A glutamate sits midway along a loop of the DUF7848 domain-containing protein from Streptomyces, our target here. Threonines come before it, a run of charged residues follows, and a second, acidic loop lies nearby. We start with a nanobody placed against both loops and mutate it, building each candidate on the best design so far, the template. All structures and outcomes here come from a computational model, and none has been checked by experiment.

Target sequence: MTRESYAFRRFRVQADEEPDAETITATMQCAVCGQTGPTVEATKERTPEAQGKAALEAQKVAASWVETHQKDEREHFTFRLMVGLPYRLVPGEWQ

Starting nanobody: QVQLVESGGGLVQAGGSLRLSCAASGFTISTASMHWYRQAPGKEREWVAAIYTGNGNTHYADSVKGRFTISRDNAKNTVYLQMNSLKPEDTAVYYCNVRLRQGGILRREYWGQGTQVTVSA

Computed backbone of the complex, before any changes:
């Protein structure tokens, strides 16, 4: 039992702003059958503006899977675009 | 089988340079984000540098910015860390890391065995 080390530290969840964080991801899913296309990672950029543009481009690439899926499942018309935002547990205040 | 093998570590005087190599097999490095980490005795593992897939953008920890350069040679499937102006504080085992996504949501991490870098005053 490692009571002292763990009992005195809280963690909080926050957006992952560490340099080694993964980027925003995008995945298209068929809402009818649940199949997904490939998960697309946005390119890593240095400014929030460029990163936002990269995230939008990743979403467009992920959305292109709709055409691929419809060739195989011609009656599946509804989809959801899933966006993955990176979060991290960070050490909080000592208790 | 994904495998990462680091090499190029050694003993060097402060102010010197070393070039670390990370030879990759089992995947194509241009399709993945590649990272260098380091761990000094008694300390937590520390992120050092990354080179990302796609545009090939590089990022560095503040402690090494301007001194270290990450690069890759896709033909040799190898990532490099050029370390210049080395300081005793850079003494550590250096690890190569890859985070692979094979089309799904799940990412897997793979680590090399590490290579020792020792910087003497």
């Amino acid at each position: 039992m490692t009571r002292e080390s763990y009992a005195f530290r809280r963690f909080r969840v926050q957006a992952d702003e560490e340099p080694d964080a993964e980027t925003i991801t995008a995945t298209m899913q068929c809402a009818v059958c649940g199949q997904t296309g490939p998960t697309v990672e946005a390119t890593k950029e240095r400014t929030p503006e460029a990163q936002g543009k990269a995230a939008l481009e990743a979403q467009k690439v992920a959305a292109s899977w709709v055409e691929t899926h419809q060739k195989d499942e011609r009656e599946h018309f509804t989809f959801r675009l899933m966006v993955g935002l990176p979060y991290r547990l960070v050490p909080g205040e000592w208790q | 089988q994904v495998q990462l093998v680091e090499s190029g570590g050694g003993l060097v005087q402060a102010g010197g340079s070393l070039r670390l190599s990370c030879a990759a097999s089992g995947f194509t490095i241009s399709t993945a984000s590649m990272h260098w980490y380091r761990q000094a005795p008694g300390k937590e593992r520390e992120w050092v540098a990354a080179i990302y897939t796609g545009n090939g953008n590089t990022h560095y920890a503040d402690s090494v910015k301007g001194r270290f350069t990450i690069s890759r040679d896709n033909a040799k499937n190898t990532v490099y860390l050029q370390m210049n102006s080395l300081k005793p504080e850079d003494t550590a085992v250096y690890y190569c890391n890859v985070r692979l996504r094979q089309g799904g949501i799940l990412r897997r991490e793979y680590w090399g065995q590490g290579t020792q870098v020792t910087v003497s005053a």

Numbering runs sequentially along each chain, with no antibody scheme, and every mutation is in the nanobody. At the start, its framework residues Y37 and W47 meet the target's D20, its CDR2 loop lies along target residues T43 to R46, and its CDR3 loop reaches the target's D20, E22, T39 and that glutamate, E41.

What does N57R do in CDR2?

Prediction: The ranking is about the same, and the template stays. Arginine keeps the asparagine's hydrogen bond to the target's K44 backbone but loses the one to E45. It also lies against the target's R46, where added contact may be offset by repulsion between like charges.

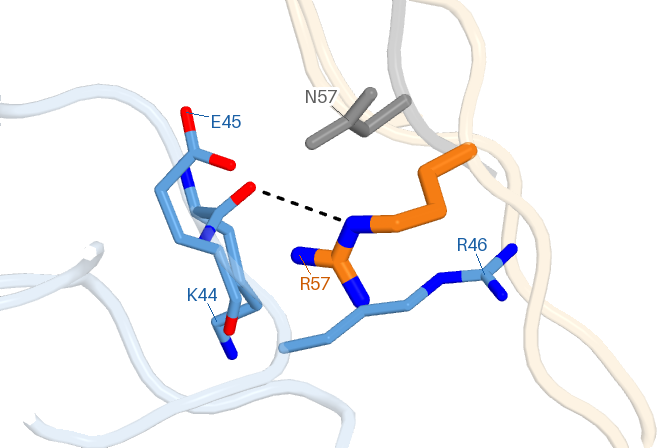
N57R near target K44, E45 and R46, with the old side chain gray, the new one orange and target residues blue. The close-ups each come from a single predicted structure, whose polar contacts are dashed; the description keeps to bonds found in a majority of the models.

How does Y52L, also in CDR2, fare?

Prediction: It ranks worse. The tyrosine rests against the target's K44, and with leucine the model finds no reliable placement for the nanobody. A broad ring may support lysine's long side chain better than a short, branched group does.

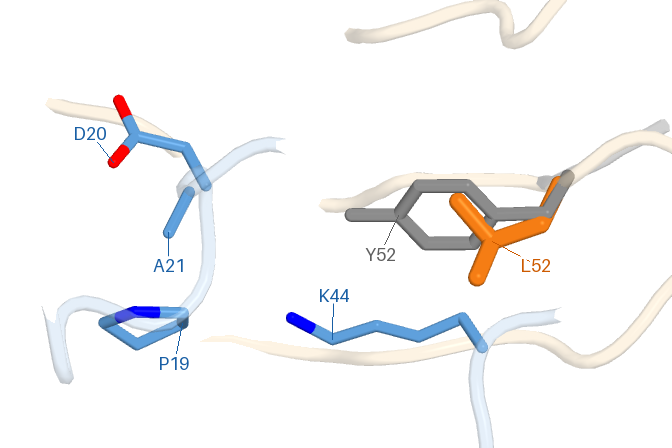
Y52L, overlaid on the earlier pose, with target P19, D20, A21 and K44.

What about R101P+R107K in CDR3?

Prediction: The pair is disfavored by the calculation. In the template, both arginines form salt bridges with the target's E22, and R101 also reaches T39 and E41. Proline removes a charge and constrains the backbone, while lysine keeps the charge with a shorter reach. The resulting pose is uncertain, and neither mutation can be singled out.

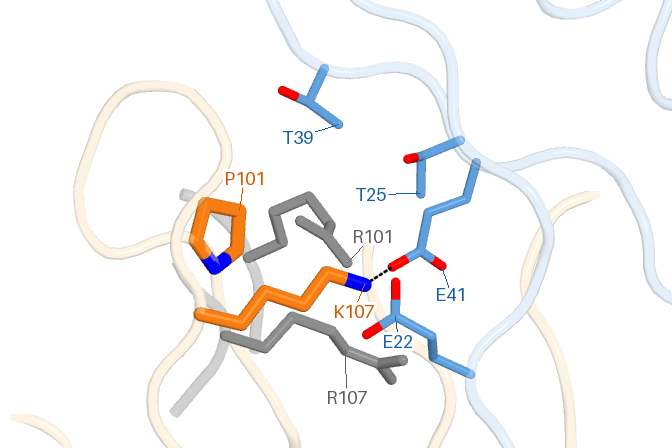
R101P+R107K with target E22, T25, T39 and E41.

What happens with G104R in CDR3?

Prediction: Binding is predicted to be weaker, and no clear pose emerges. The glycine's backbone hydrogen bonds to the target's T39. Such a close approach may leave little room for a side chain, or require a bend that glycine makes most easily.

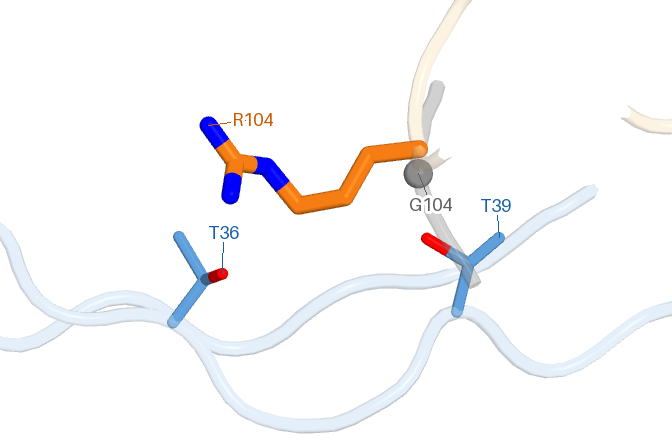
G104R with target T36 and T39.

Where does R99L, another CDR3 mutation, land?

Prediction: Below the template, as it ranks worse. The arginine holds the target's D20 through a salt bridge and a hydrogen bond to its backbone. Leucine's side chain can make neither, which may be why the model cannot settle on a complex.

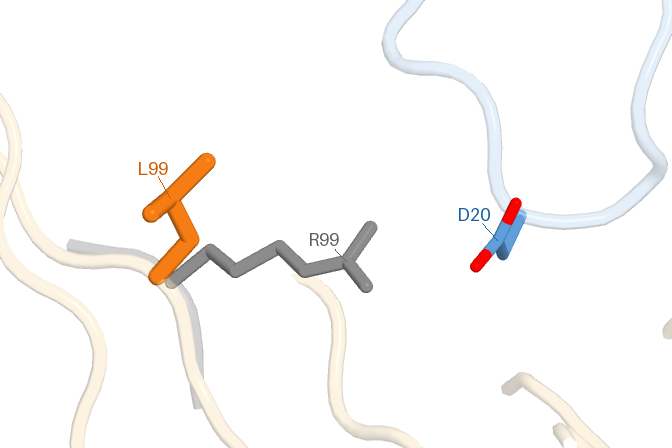
R99L, overlaid on the earlier pose, with target D20.

Back in CDR2, how does Y52R compare?

Prediction: This candidate is less likely to bind, by the model, and its placement is unresolved. The ring beside the target's K44 gives way to a positive charge. Since neutral leucine also ranks worse, losing the ring is a plausible common cause.

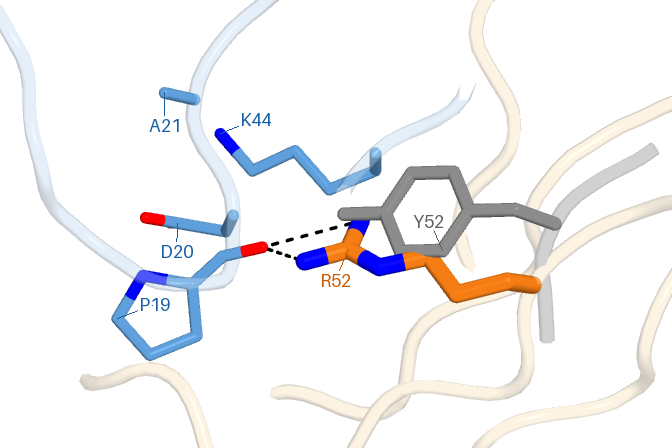
Y52R with target P19, D20, A21 and K44.

What comes of N57S?

Prediction: The calculation shows no clear preference, so the template stays. Serine is shorter than the asparagine that bonds to the target's K44 and E45, but the pose is too uncertain to say what it touches. Together with N57R, this suggests some tolerance here.

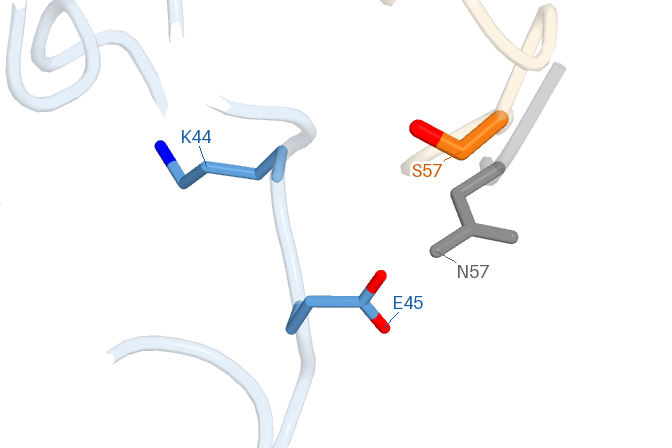
N57S with target K44 and E45.

How does the model treat H35A in CDR1?

Prediction: It is disfavored, with no dependable pose. The histidine only grazes the target's D20, so direct contacts do not explain the result. It may help support neighboring nanobody side chains.

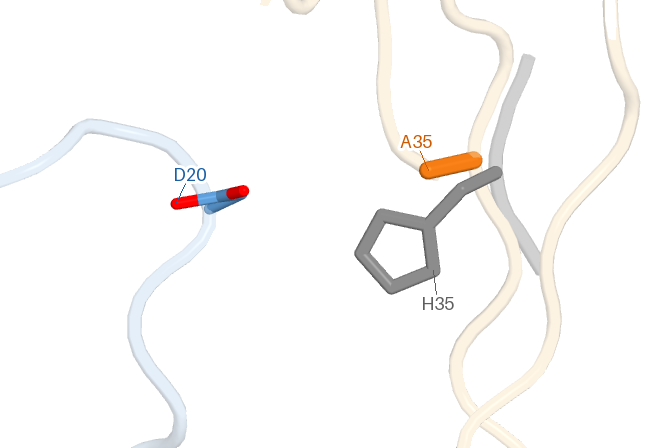
H35A with target D20.

What does R101P+G103K do to CDR3?

Prediction: Modelled binding is weaker. The template's R101 pairs with the target's E22 and E41, and G103 makes a backbone-to-backbone hydrogen bond with T39. The new complex is poorly defined. Both candidates carrying R101P rank worse, which casts suspicion on proline, but it is never tested alone.

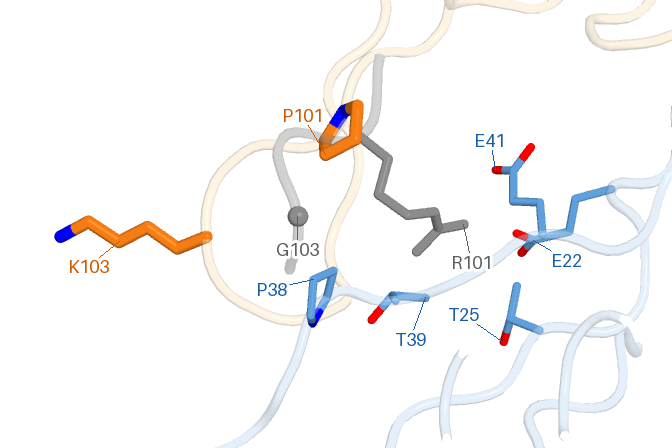
R101P+G103K, overlaid on the earlier pose, with target E22, T25, P38, T39 and E41.

What is the effect of T53R+H59W in CDR2?

Prediction: This candidate ranks far better and becomes the template. T53 has no consistent contact with the target, whereas arginine reaches E41, forming a salt bridge and a hydrogen bond to its backbone. H59 leans on the target's K44, while the larger tryptophan spreads across K44, E45 and R46, whose side chains offer carbon surface beneath their charged tips.

Some contacts go, including the salt bridge from the nanobody's R101 to the target's E22. Both mutations plausibly contribute, though this comparison cannot divide the credit.

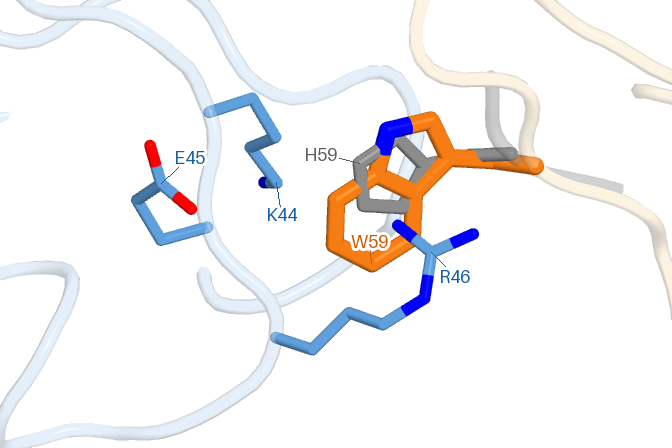
H59W with target K44, E45 and R46.

And R101W in CDR3?

Prediction: The calculation strongly favors it, and it is carried forward. Arginine's salt bridge to the target's E41 and hydrogen bond to T23 disappear. Tryptophan keeps contact with T39 and E41 and extends over E22 and T25, suggesting that a broad ring suits this patch better than a charge.

The neighbors rearrange too. The nanobody's S33 now hydrogen bonds to E41, while its R53 settles against the target's V40 and moves its salt bridge from E41 to E57, in a target helix. These shifts may be part of the gain.

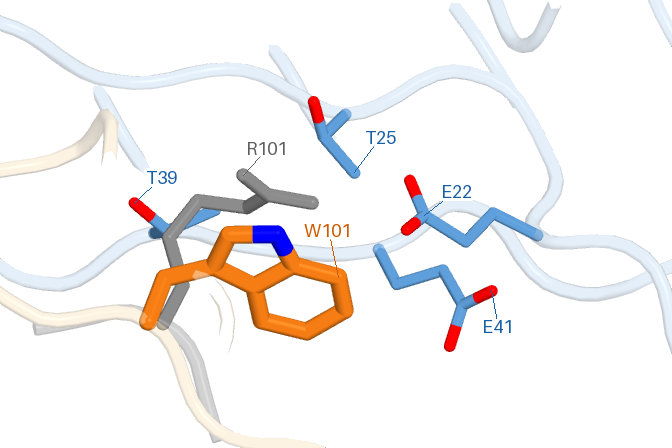
R101W, with the old nanobody overlaid on the new pose, beside target E22, T25, T39 and E41.

How does R53S compare with this template?

Prediction: Predicted binding is far weaker. Arginine touches the target's V40, bonds to the E41 backbone and pairs with E57, but serine merely brushes E41 and T43. New CDR3 contacts with the target's E41 and T27 do not compensate. This single mutation shows that R53 matters here, probably for both its reach and its charge.

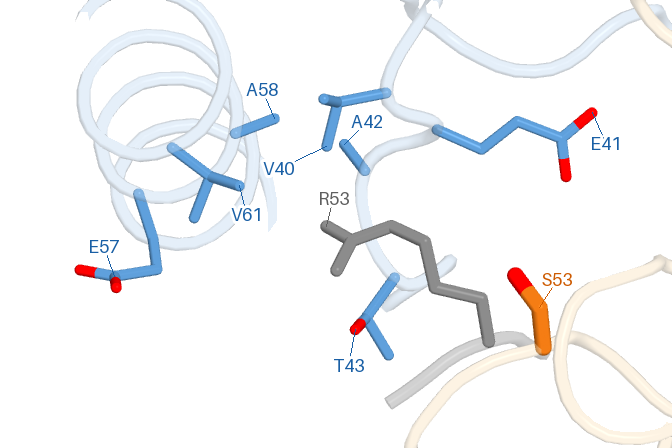
R53S with target V40, E41, T43 and E57.

What about R53N+N57V?

Prediction: It ranks far worse. Asparagine at 53 preserves the hydrogen bond to the target's E41 backbone but loses V40 and E57. Valine at 57 drops the bond to the target's K44 backbone, and the nanobody's W59 loses some contact too. Given R53S, removing the arginine could be explanation enough, though valine may add to the cost.

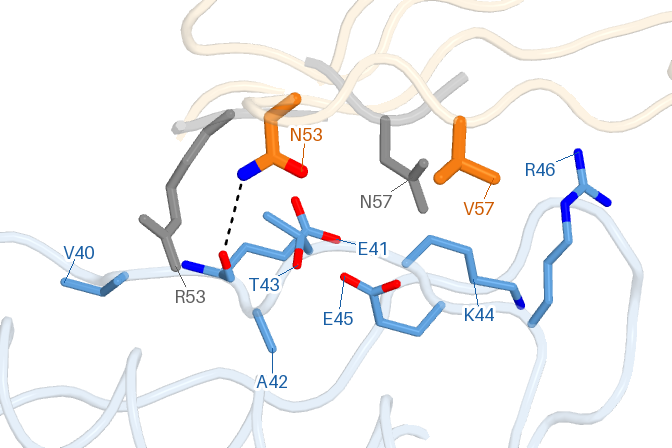
R53N+N57V with target residues V40 to R46.

How does Y52L+N57D turn out?

Prediction: By the model, it is much less likely to bind. Y52 now spans the target's T23, T43 and K44, of which leucine retains only K44. Aspartate at 57 trades the K44 backbone bond for a salt bridge to the target's R46, while the nanobody's R53 loses V40 and E57. The outcome agrees with Y52L alone, leaving aspartate's own effect unknown.

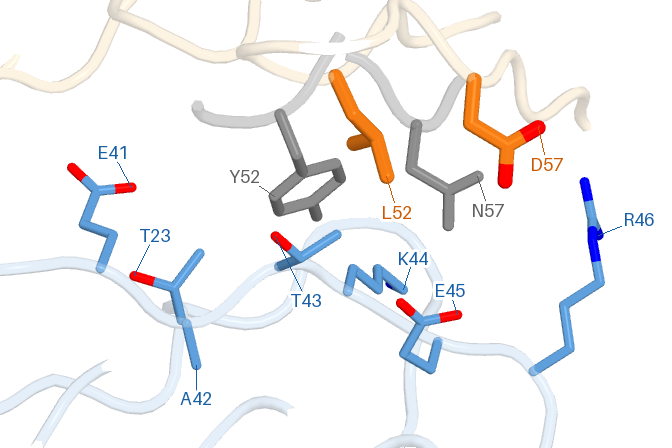
Y52L+N57D with target T23 and residues E41 to R46.

What follows from Q102P+E109A in CDR3?

Prediction: The pair ranks better and becomes the template. Neither position contacts the target consistently, before or after, but the nanobody's R99 gains a salt bridge to the target's E41. The effect looks indirect: proline may steady the loop, and alanine removes a negative charge from a nanobody approaching an acidic site. Either or both could be responsible.

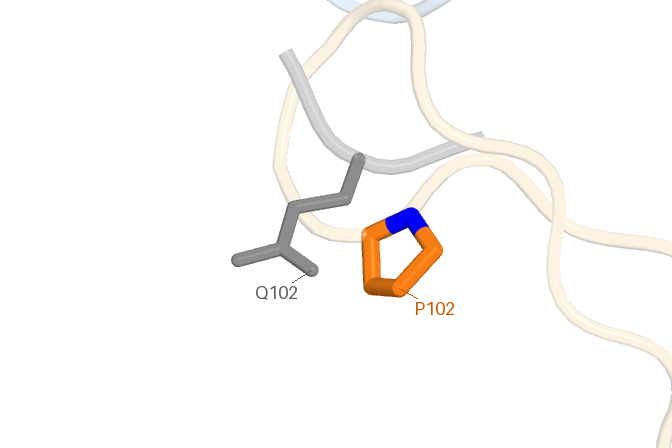
Q102P, with no target residue close enough to be drawn.

What does S33A+I105Q change?

Prediction: The ranking hardly moves, and the template is kept. Alanine in CDR1 gives up serine's hydrogen bond to the target's E41, and glutamine in CDR3 only skims the target's M82, which isoleucine sits against. Neither contact appears essential.

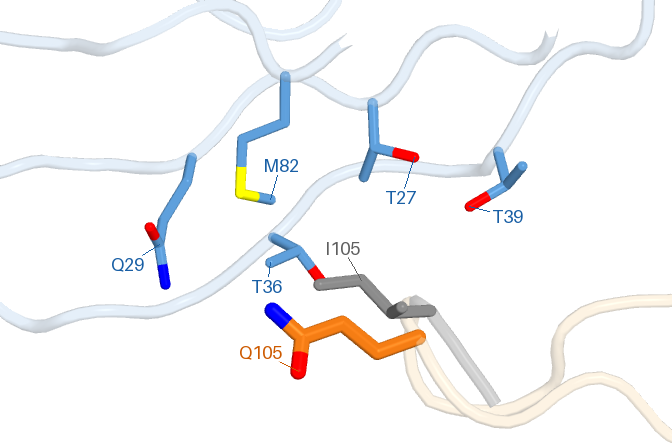
I105Q with target T27, Q29, T36, T39 and M82.

How about R99T+G103L in CDR3?

Prediction: It is strongly disfavored, and the model offers no trustworthy pose. R99 links the target's D20 backbone to E41, a span that short, neutral threonine is unlikely to cover. G103 by now only grazes the target's T36, though leucine could alter the loop's shape. The result fits R99L, but the two mutations are not separated.

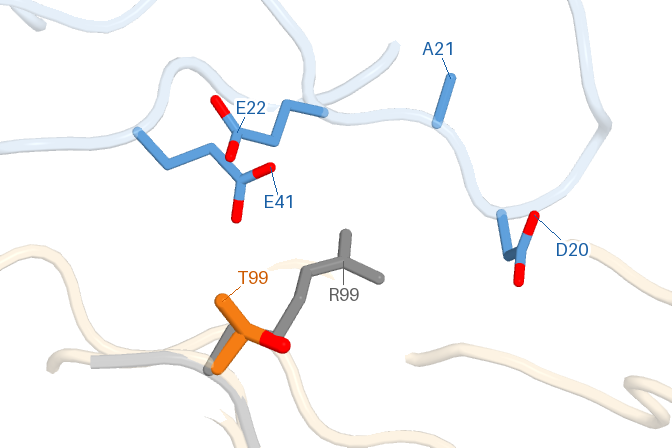
R99T, overlaid on the earlier pose, with target D20, A21, E22 and E41.

Where does S33F+N57S land?

Prediction: Expected binding is much weaker. Phenylalanine replaces the hydrogen bond to the target's E41 with contact against T23 and E41, while serine at 57 lets go of T43, K44 and E45. The nanobody's R53 again loses V40 and E57. Since S33A and N57S each appear in candidates that rank level, crowding by the ring is a reasonable suspect, although N57S was tested alone only on the starting design.

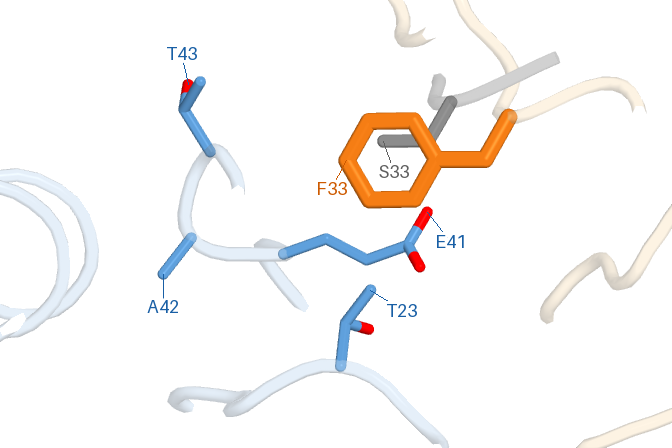
S33F with target T23, E41, A42 and T43.

The best design overall carries T53R+H59W+R101W+Q102P+E109A. It ranks far better than the starting nanobody, and the model is confident in its interface.

Final nanobody: QVQLVESGGGLVQAGGSLRLSCAASGFTISTASMHWYRQAPGKEREWVAAIYRGNGNTWYADSVKGRFTISRDNAKNTVYLQMNSLKPEDTAVYYCNVRLWPGGILRRAYWGQGTQVTVSA

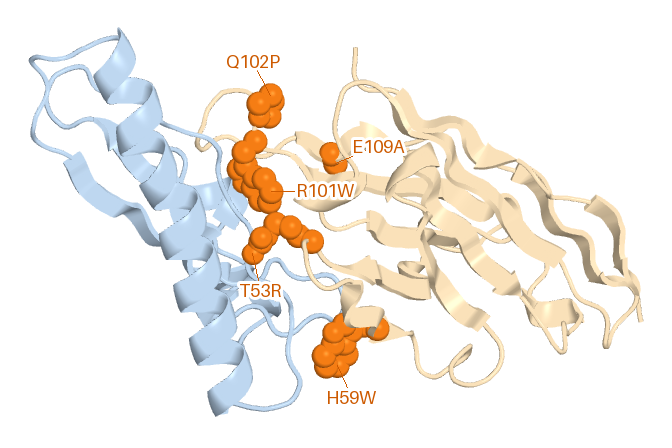
The final complex, with the target pale blue, the nanobody pale orange and side chains that differ from the start as orange spheres.

So what does this target want from a binder? The predictions favor long, positive side chains at particular acidic spots: nanobody R53 reaching past the target's V40 to E57, and R99 between D20 and E41. They also favor aromatic rings over the stems of charged side chains and nearby threonines: Y52 against the target's T43 and K44, W101 across E22, T25, T39 and E41, and probably W59 along K44 to R46. Around these, the nanobody's Y37 and W47 hold the target's D20, its R107 pairs with E22, and its T58 and G104 make backbone hydrogen bonds.

The predictions favor keeping glycine at nanobody position 104 and histidine at 35, and accepting P102 and A109 as a pair. Positions 57 and 105 look more forgiving, as does 33 if it stays small. They disfavor shortening R53 or R99, removing the ring at 52 and, less certainly, putting proline at 101 or a large side chain at 103. Acidic as the site is, adding positive charge is no general recipe: arginine ranks worse at 52 and 104, and at 101 the model prefers tryptophan.